# Swap by swap: a nanobody against a GIY-YIG domain-containing protein

The target, a GIY-YIG domain-containing protein: MFYYVYVLQSEKDKKFYVGYTSNLKERIKKYNAGGVKSTQNRRPLKLIYFEGCLNIDDALRREKYLKTTYGKRYIKKRLKNYLIDIF

The starting binder, a 124-residue nanobody: EVQLLESGGGEVQPGGSLRLSCAASGFTLSLIAMSWYRQAPGKQREWVSTINSGDETYYAESVKGRFTISRDNAKNTLYLQMSSLRAEDTAVYYCARFISNDEEPDNGADVAVWGQGTLVTVKP

This is the structural model for those sequences.
Amino acid sequence: MFYYVYVLQSEKDKKFYVGYTSNLKERIKKYNAGGVKSTQNRRPLKLIYFEGCLNIDDALRREKYLKTTYGKRYIKKRLKNYLIDIF
Amino acid sequence: EVQLLESGGGEVQPGGSLRLSCAASGFTLSLIAMSWYRQAPGKQREWVSTINSGDETYYAESVKGRFTISRDNAKNTLYLQMSSLRAEDTAVYYCARFISNDEEPDNGADVAVWGQGTLVTVKP
């Protein structure tokens, strides 16, 4: 099965939020229903990027990296055209 | 394949101690939040304790000061050290891996994987 590392963007503050899950669709519903304390005041949250891999430990290490300043800079470069289009 | 296998349950006198073990396979348990839950006969499963990937620990009020959650990363094993046991601690104890690292450590958390459980009986 695939394990997902994803990036949400808050429509309220425009900043990123990185997470991990094995069930992406249901996890995104929980964020926007206010079921995740760390993001409940930042809703709505839009899924703007995700990666999938077959090993859970690979996904967990990737989540840790993408939560860093360097990882978020990587995401900004990776999504350059999308982020320009919504500006 | 991801599996959780609990052991260490048994019968104990009030005031006694037990250590529960949960051997994890198919993932590195130190990379994600892990929890213990318990279910007494006729009751809903309830959250007991959590250790997160940063080694922060959390406890339900009913067990605070009596139970200690820990792990041995070399053995990929989660532990629950239980002391000062009471009759109300009688339950099947389950270890659990959360679906995500940002779940609240409470009864409302989404669990991805459950163990089979180990029975703890505290004699009257």

The site combines target strand residues Y17, Y20 and T21, helical residues R27, K30, Y31, I56, D57, L60, R61 and E63, and loop residues S22, N23, V36 and K37. Numbering is sequential along each chain and follows no antibody scheme.

From the binder's first recognition loop, CDR1, T28 hydrogen-bonds to target D57, while L31 and I32 rest against target L60. From CDR3, S100 and N101 make hydrogen bonds, and the acidic D102, E103 and D110 meet a basic patch formed by target R27 and K30.

All structures and binding outcomes here are in silico predictions from a model of the interface, and none is measured. In each round, a script applies swaps to the best design so far, called the parent sequence.

## Round 1: I32→F/I99→L/E104→D

When these swaps are applied, predicted binding weakens sharply. In the parent sequence, I32 nestles against target Y20 and L60, I99 grazes target Y20 through N23 and R27, and E104 lies against target K37. The variant cannot be placed reliably, so its contacts are unknown. A bulkier ring, different branching or a shorter acid could each be responsible, and none is kept.

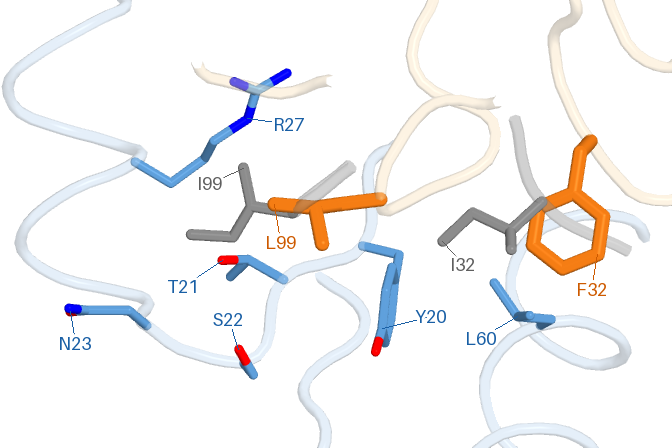
I99→L and I32→F near target Y20, T21, S22 and L60, with old side chains gray, new ones orange and target residues blue. Throughout, dashed lines are the polar contacts of just the one model drawn; the discussion ignores those that don't recur across predictions.

## Round 2: D110→E

The model's output for D110→E is improved binding. In CDR3, D110 both touches target K30 and forms a salt bridge with it. E110, one methylene longer, keeps only the bridge. Elsewhere, binder D102 gains contact with target V36, and binder S100 stops leaning on target R27. The extra reach may let the loop settle while preserving the charge pair. E110 is carried forward.

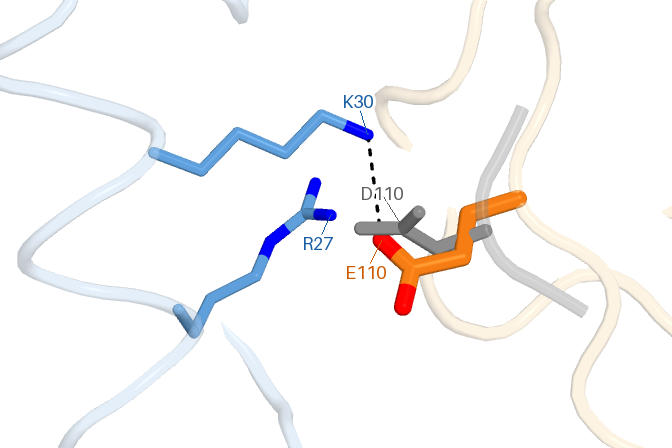
D110→E beside target R27 and K30.

## Round 3: N101→H

For N101→H, the predicted binding verdict is strongly unfavorable. N101 hydrogen-bonds to target E63, whereas the histidine variant has no dependable bound arrangement. Histidine can also donate a hydrogen bond, so the problem may be the size or geometry of its ring. N101 stays.

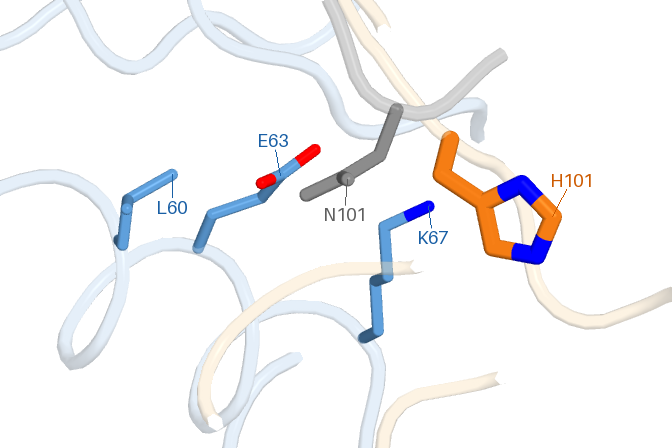
N101→H with target L60, E63 and K67.

## Round 4: I32→F/E103→D/E110→D

One would expect this variant to bind far more weakly than the parent sequence. It enlarges I32, next to target Y20 and L60, and shortens two acids: E103, paired with target R27 and K30, and E110, paired with target K30. No trustworthy complex emerges. Undoing round 2 plausibly contributes, but the effects cannot be separated, and all three swaps are dropped.

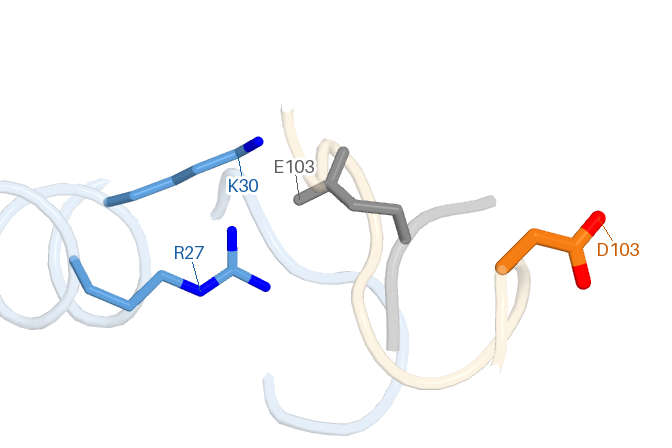
E103→D near target R27 and K30, with the variant overlaid on the parent's pose.

## Round 5: L31→V/S100→E/E103→W

Relative to the parent sequence, this variant is predicted to bind much worse. L31 sits against target D57, L60 and R61, S100 hydrogen-bonds to the backbone of target Y20, and E103 pairs with the basic patch. The model cannot settle on a position for the variant. Valine's shorter reach, the lost hydroxyl or tryptophan's uncharged bulk could each hurt. The parent stands.

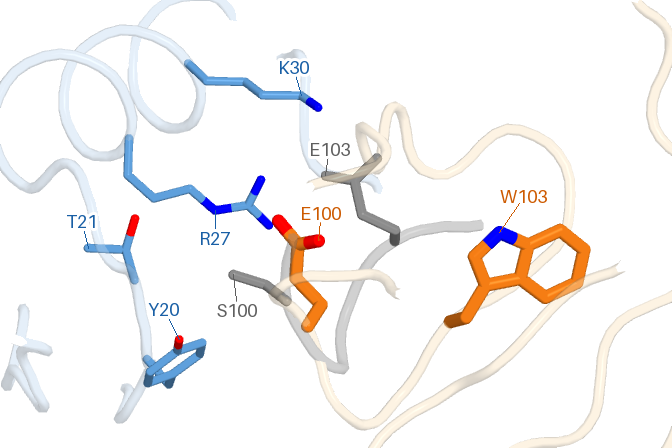
S100→E and E103→W overlaid on the parent's pose, near target Y20, T21, R27 and K30.

## Round 6: S100→T

With S100→T applied, the modelled hold on the target weakens. The hydrogen bond to the backbone of target Y20 disappears, and T100 instead touches and hydrogen-bonds to target R27. Binder N101 gains packing against target E63, but binder D102 leaves target V36. Threonine's extra methyl may steer the hydroxyl toward a less useful partner. Serine is retained.

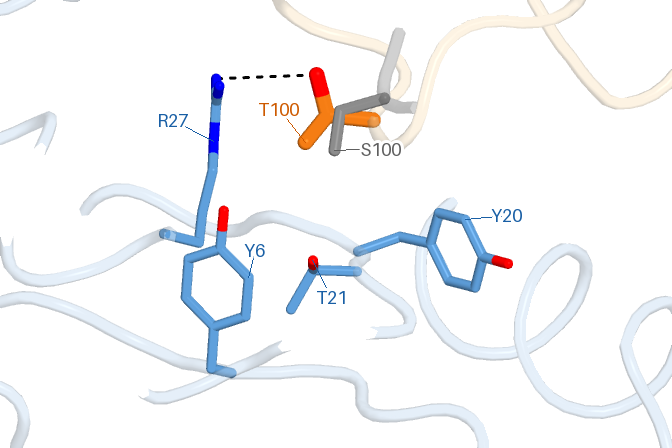
S100→T among target Y6, Y20, T21 and R27.

## Round 7: S100→V/N101→Y

For this pair, the model reports severely impaired binding. Valine lacks the hydroxyl that bonds to the backbone of target Y20, and tyrosine replaces the small amide that bonds to target E63. The new contacts cannot be read with confidence. The loss agrees with rounds 3 and 6, where each position is sensitive alone, and neither swap is kept.

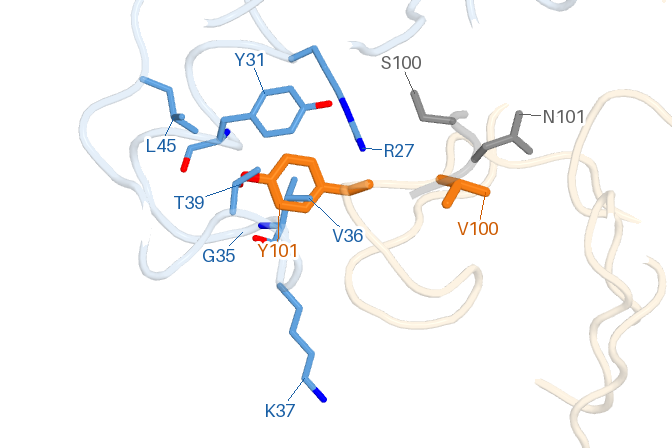
N101→Y and S100→V overlaid on the parent's pose, with target R27, Y31, V36 and K37.

## Round 8: S53→R/I99→E

Looking at S53→R/I99→E, the computed binding verdict is favorable. In CDR2, S53 has no lasting partner, while R53 forms a salt bridge with target E63 and a hydrogen bond to the backbone of target L60. In CDR3, I99 only brushes target Y20 and R27, while E99 hydrogen-bonds to target T21 and S22, including the latter's backbone. Binder E110 also gains a bridge to target R27.

A carboxylate plausibly suits this hydroxyl-rich edge better than a hydrocarbon does, although this round cannot divide the credit. Both swaps enter the parent sequence.

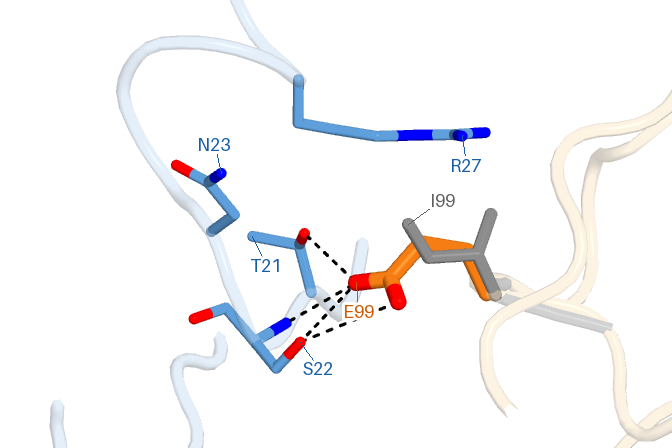
I99→E beside target T21, S22, N23 and R27.

## Round 9: R53→Y/E56→R

This variant is expected to bind more weakly than the parent sequence. Y53 trades arginine's links to target L60 and E63 for a hydrogen bond to target K67. Binder position 56 engages the target with neither side chain. Meanwhile, binder E99 loses its side-chain bonds to target T21 and S22 and uses its backbone instead. The cost may therefore lie partly in CDR3, though both swaps are in CDR2. They are discarded.

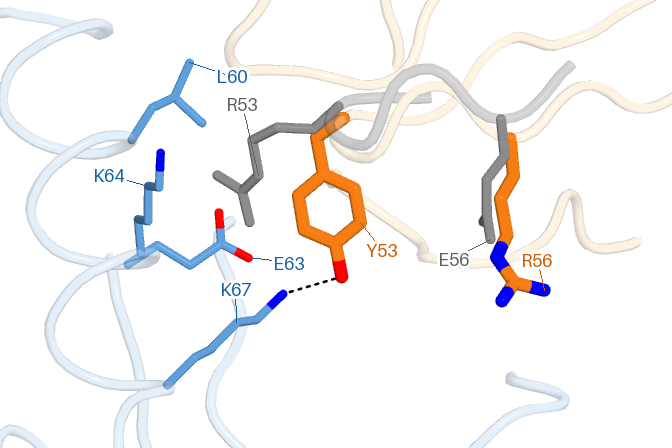
R53→Y and E56→R with target L60, E63, K64 and K67.

## Round 10: N107→D

Against the parent sequence, N107→D probably binds worse, according to the model. Neither residue at this CDR3 position has a stable target partner, so the contacts do not explain the loss. N107 remains.

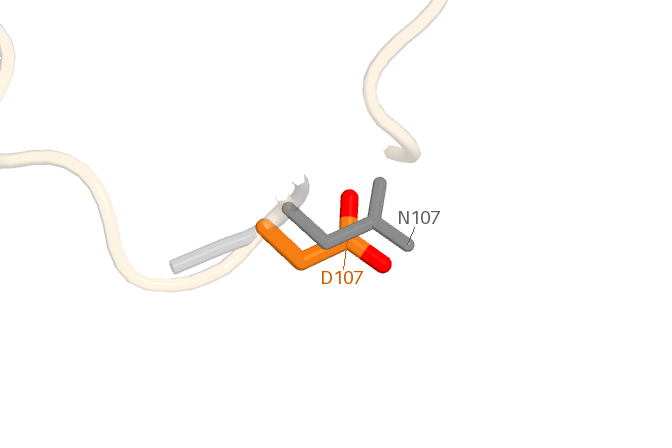
N107→D, with no target residue near enough to draw.

## Round 11: D55→G/S100→T/G108→P

Once these swaps are made, predicted binding stays about the same. Position 55 in CDR2 makes no regular contact either way, and P108 loses glycine's faint touch on target K30. T100 again exchanges the backbone of target Y20 for target R27. Binder E103 loses both salt bridges, while binder R53 gains contact with target K64 and binder E104 bonds to the backbone of target K37.

Since S100→T alone is harmful in round 6, gains may offset losses here. The parent sequence is unchanged.

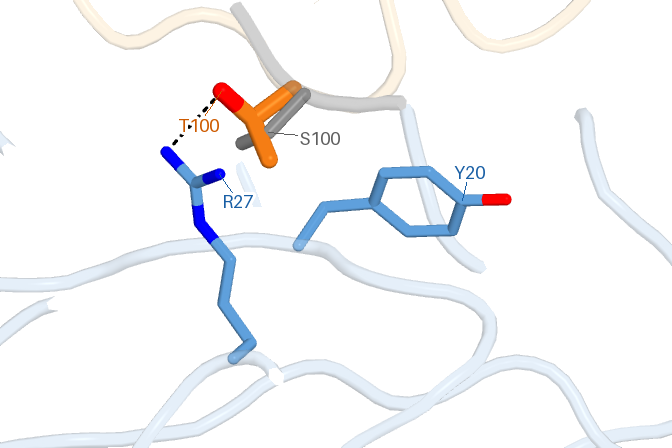
S100→T with target Y20 and R27.

## Round 12: D55→G

The model returns essentially unaltered binding for D55→G. Neither residue holds on to the target, and a new contact between binder R53 and target K64 brings no evident benefit. The aspartate seems dispensable, but the swap is not adopted in this round.

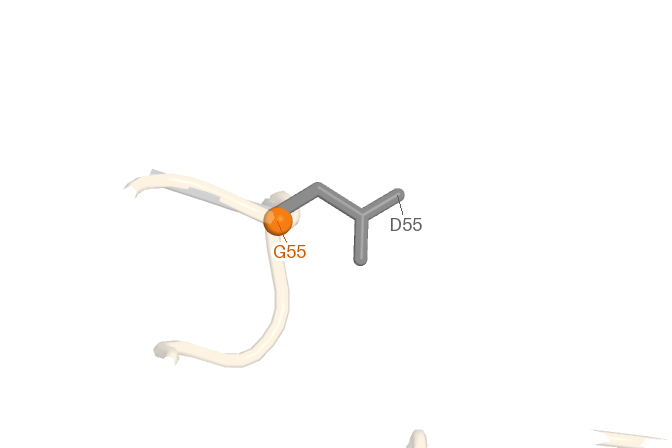
D55→G, with no target residue within drawing distance.

## Round 13: A109→S

For A109→S, the verdict on modelled binding is highly unfavorable. Neither side chain makes a persistent target contact, yet other CDR3 residues change partners. S100 moves its hydrogen bond from the backbone of target Y20 to target R27, D102 loses target V36, and E110 leans onto target K30. The pattern resembles round 6 and suggests that the added hydroxyl disturbs the loop's shape. Alanine stays.

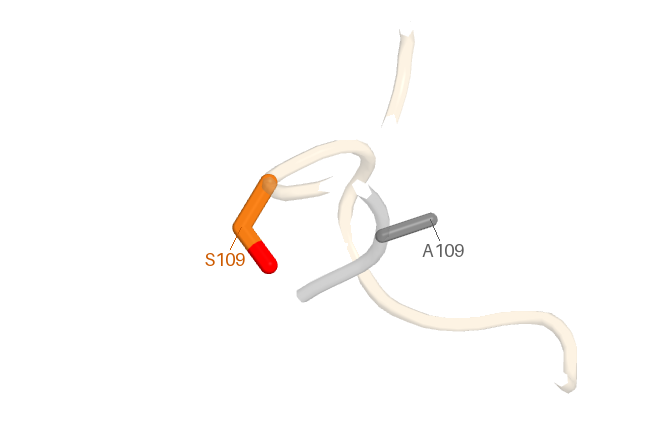
A109→S, with no target residue close enough to show.

## Round 14: R53→S/D55→G/F98→L

One would expect this variant to bind more tightly than the parent sequence. Returning to S53 gives up the bonds to target L60 and E63, and binder positions 55 and 98 have no sustained target contact before or after. The contacts thus leave the gain unexplained. One possibility is that leucine, near the base of CDR3, changes how the loop is supported. All three swaps are carried forward.

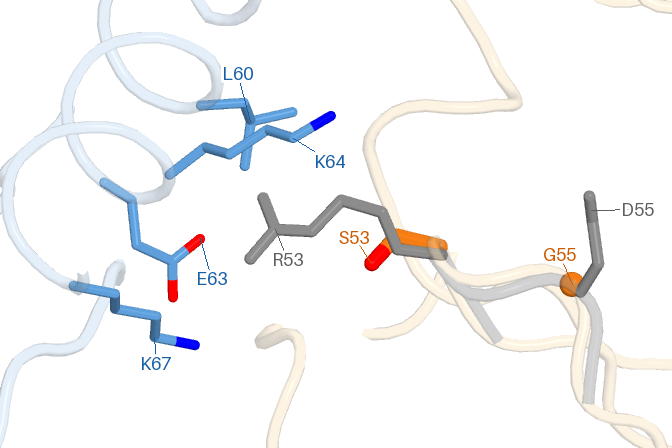
R53→S and D55→G with target L60, E63, K64 and K67.

## Round 15: D102→W/E110→Q

Compared with the parent sequence, this pair is predicted to bind far worse. D102 hydrogen-bonds to target Y17 and Y31, bridges to target R27 and touches target V36. E110 also pairs with target R27. The variant finds no convincing placement, plausibly because it removes two negative charges from the basic patch and puts a large ring into a polar network. Neither swap is isolated, and both acids remain.

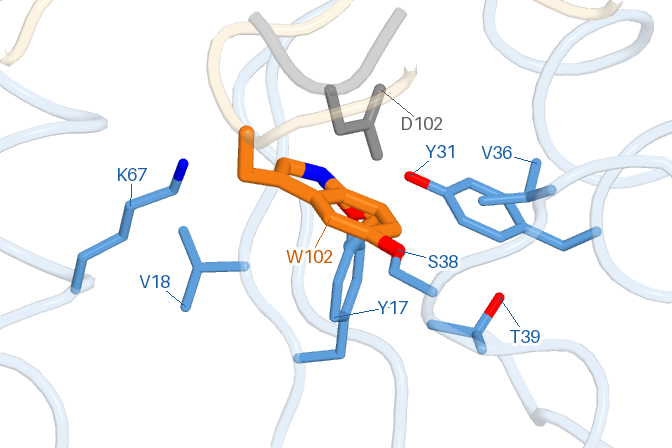
D102→W with target Y17, Y31, V36 and other nearby residues.

## Round 16: I32→F

When I32→F is applied alone, computed binding falls steeply. Isoleucine fits against target Y20 and L60, but phenylalanine yields no reliable complex. Both are hydrophobic, so size or shape is the likely difficulty. This swap might be enough to explain rounds 1 and 4, which leaves their other swaps hard to judge from those rounds. I32 is kept.

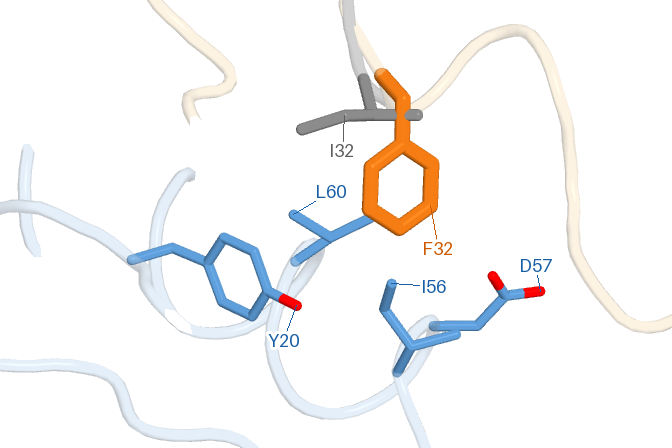
I32→F overlaid on the parent's pose, near target Y20, I56, D57 and L60.

## Round 17: S53→R

Model output for S53→R shows roughly unchanged binding. Where serine has no firm partner, arginine regains its bonds to target E63 and the backbone of target L60, and rests against target K64. The cost of immobilizing and dehydrating a long, charged side chain may cancel these gains. S53 stays.

This hints that I99→E supplies the benefit in round 8, though it is never tested alone. The variant also differs from that of round 12 only by F98→L, which indirectly points to leucine for the gain in round 14.

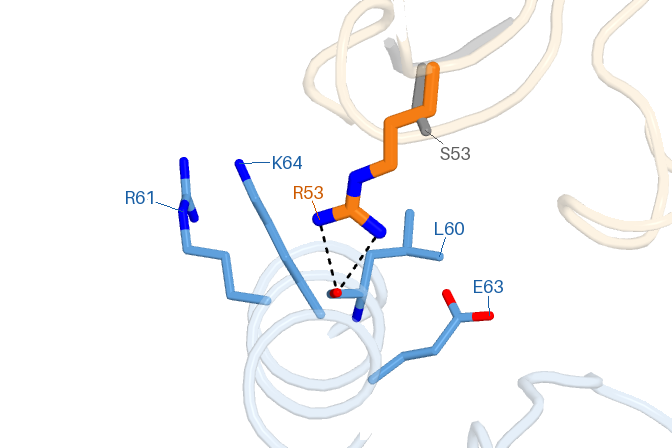
S53→R beside target L60, R61, E63 and K64.

## The resulting design

The best design overall comes from round 14: EVQLLESGGGEVQPGGSLRLSCAASGFTLSLIAMSWYRQAPGKQREWVSTINSGGETYYAESVKGRFTISRDNAKNTLYLQMSSLRAEDTAVYYCARLESNDEEPDNGAEVAVWGQGTLVTVKP

It carries D55→G/F98→L/I99→E/D110→E and is predicted to bind far better than the start, with moderate confidence in the modelled interface.

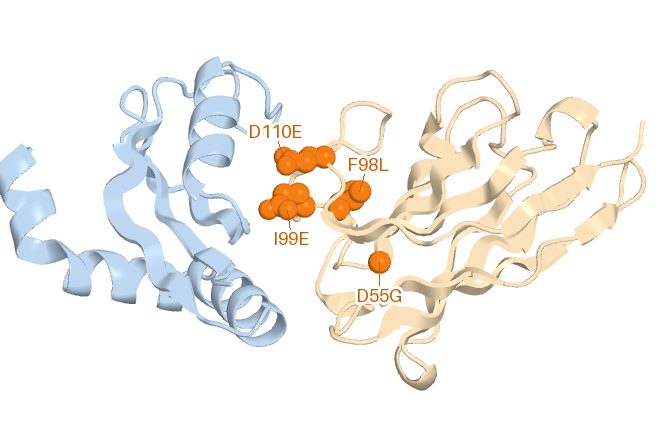
The whole final complex, with the target pale blue, the binder pale orange and side chains that differ from the start as orange spheres.

## What this target wants from a binder

The predictions favor a CDR3 with well-placed acids. Binder D102 links target Y17, Y31 and R27, E103 pairs with target R27 and K30, and the longer acid at 110 reaches target R27. E99 adds hydrogen bonds to target T21 and S22. Small polar side chains are preferred at binder positions 100 and 101: serine for the backbone of target Y20, and asparagine for target E63.

In CDR1, the favored design keeps T28 bonded to target D57, and the aliphatic L31 and I32 against target L60. CDR2 needs no steady contact, with serine and arginine faring alike at 53.

The predictions argue against phenylalanine at binder position 32, rings at 101, branching at 100, and stripping the charges from 102 and 110 together. Residues without direct contacts also deserve care: A109 is preferred to serine, N107 to aspartate and, on indirect evidence, L98 to phenylalanine, perhaps because they shape the loop that carries most of the interface.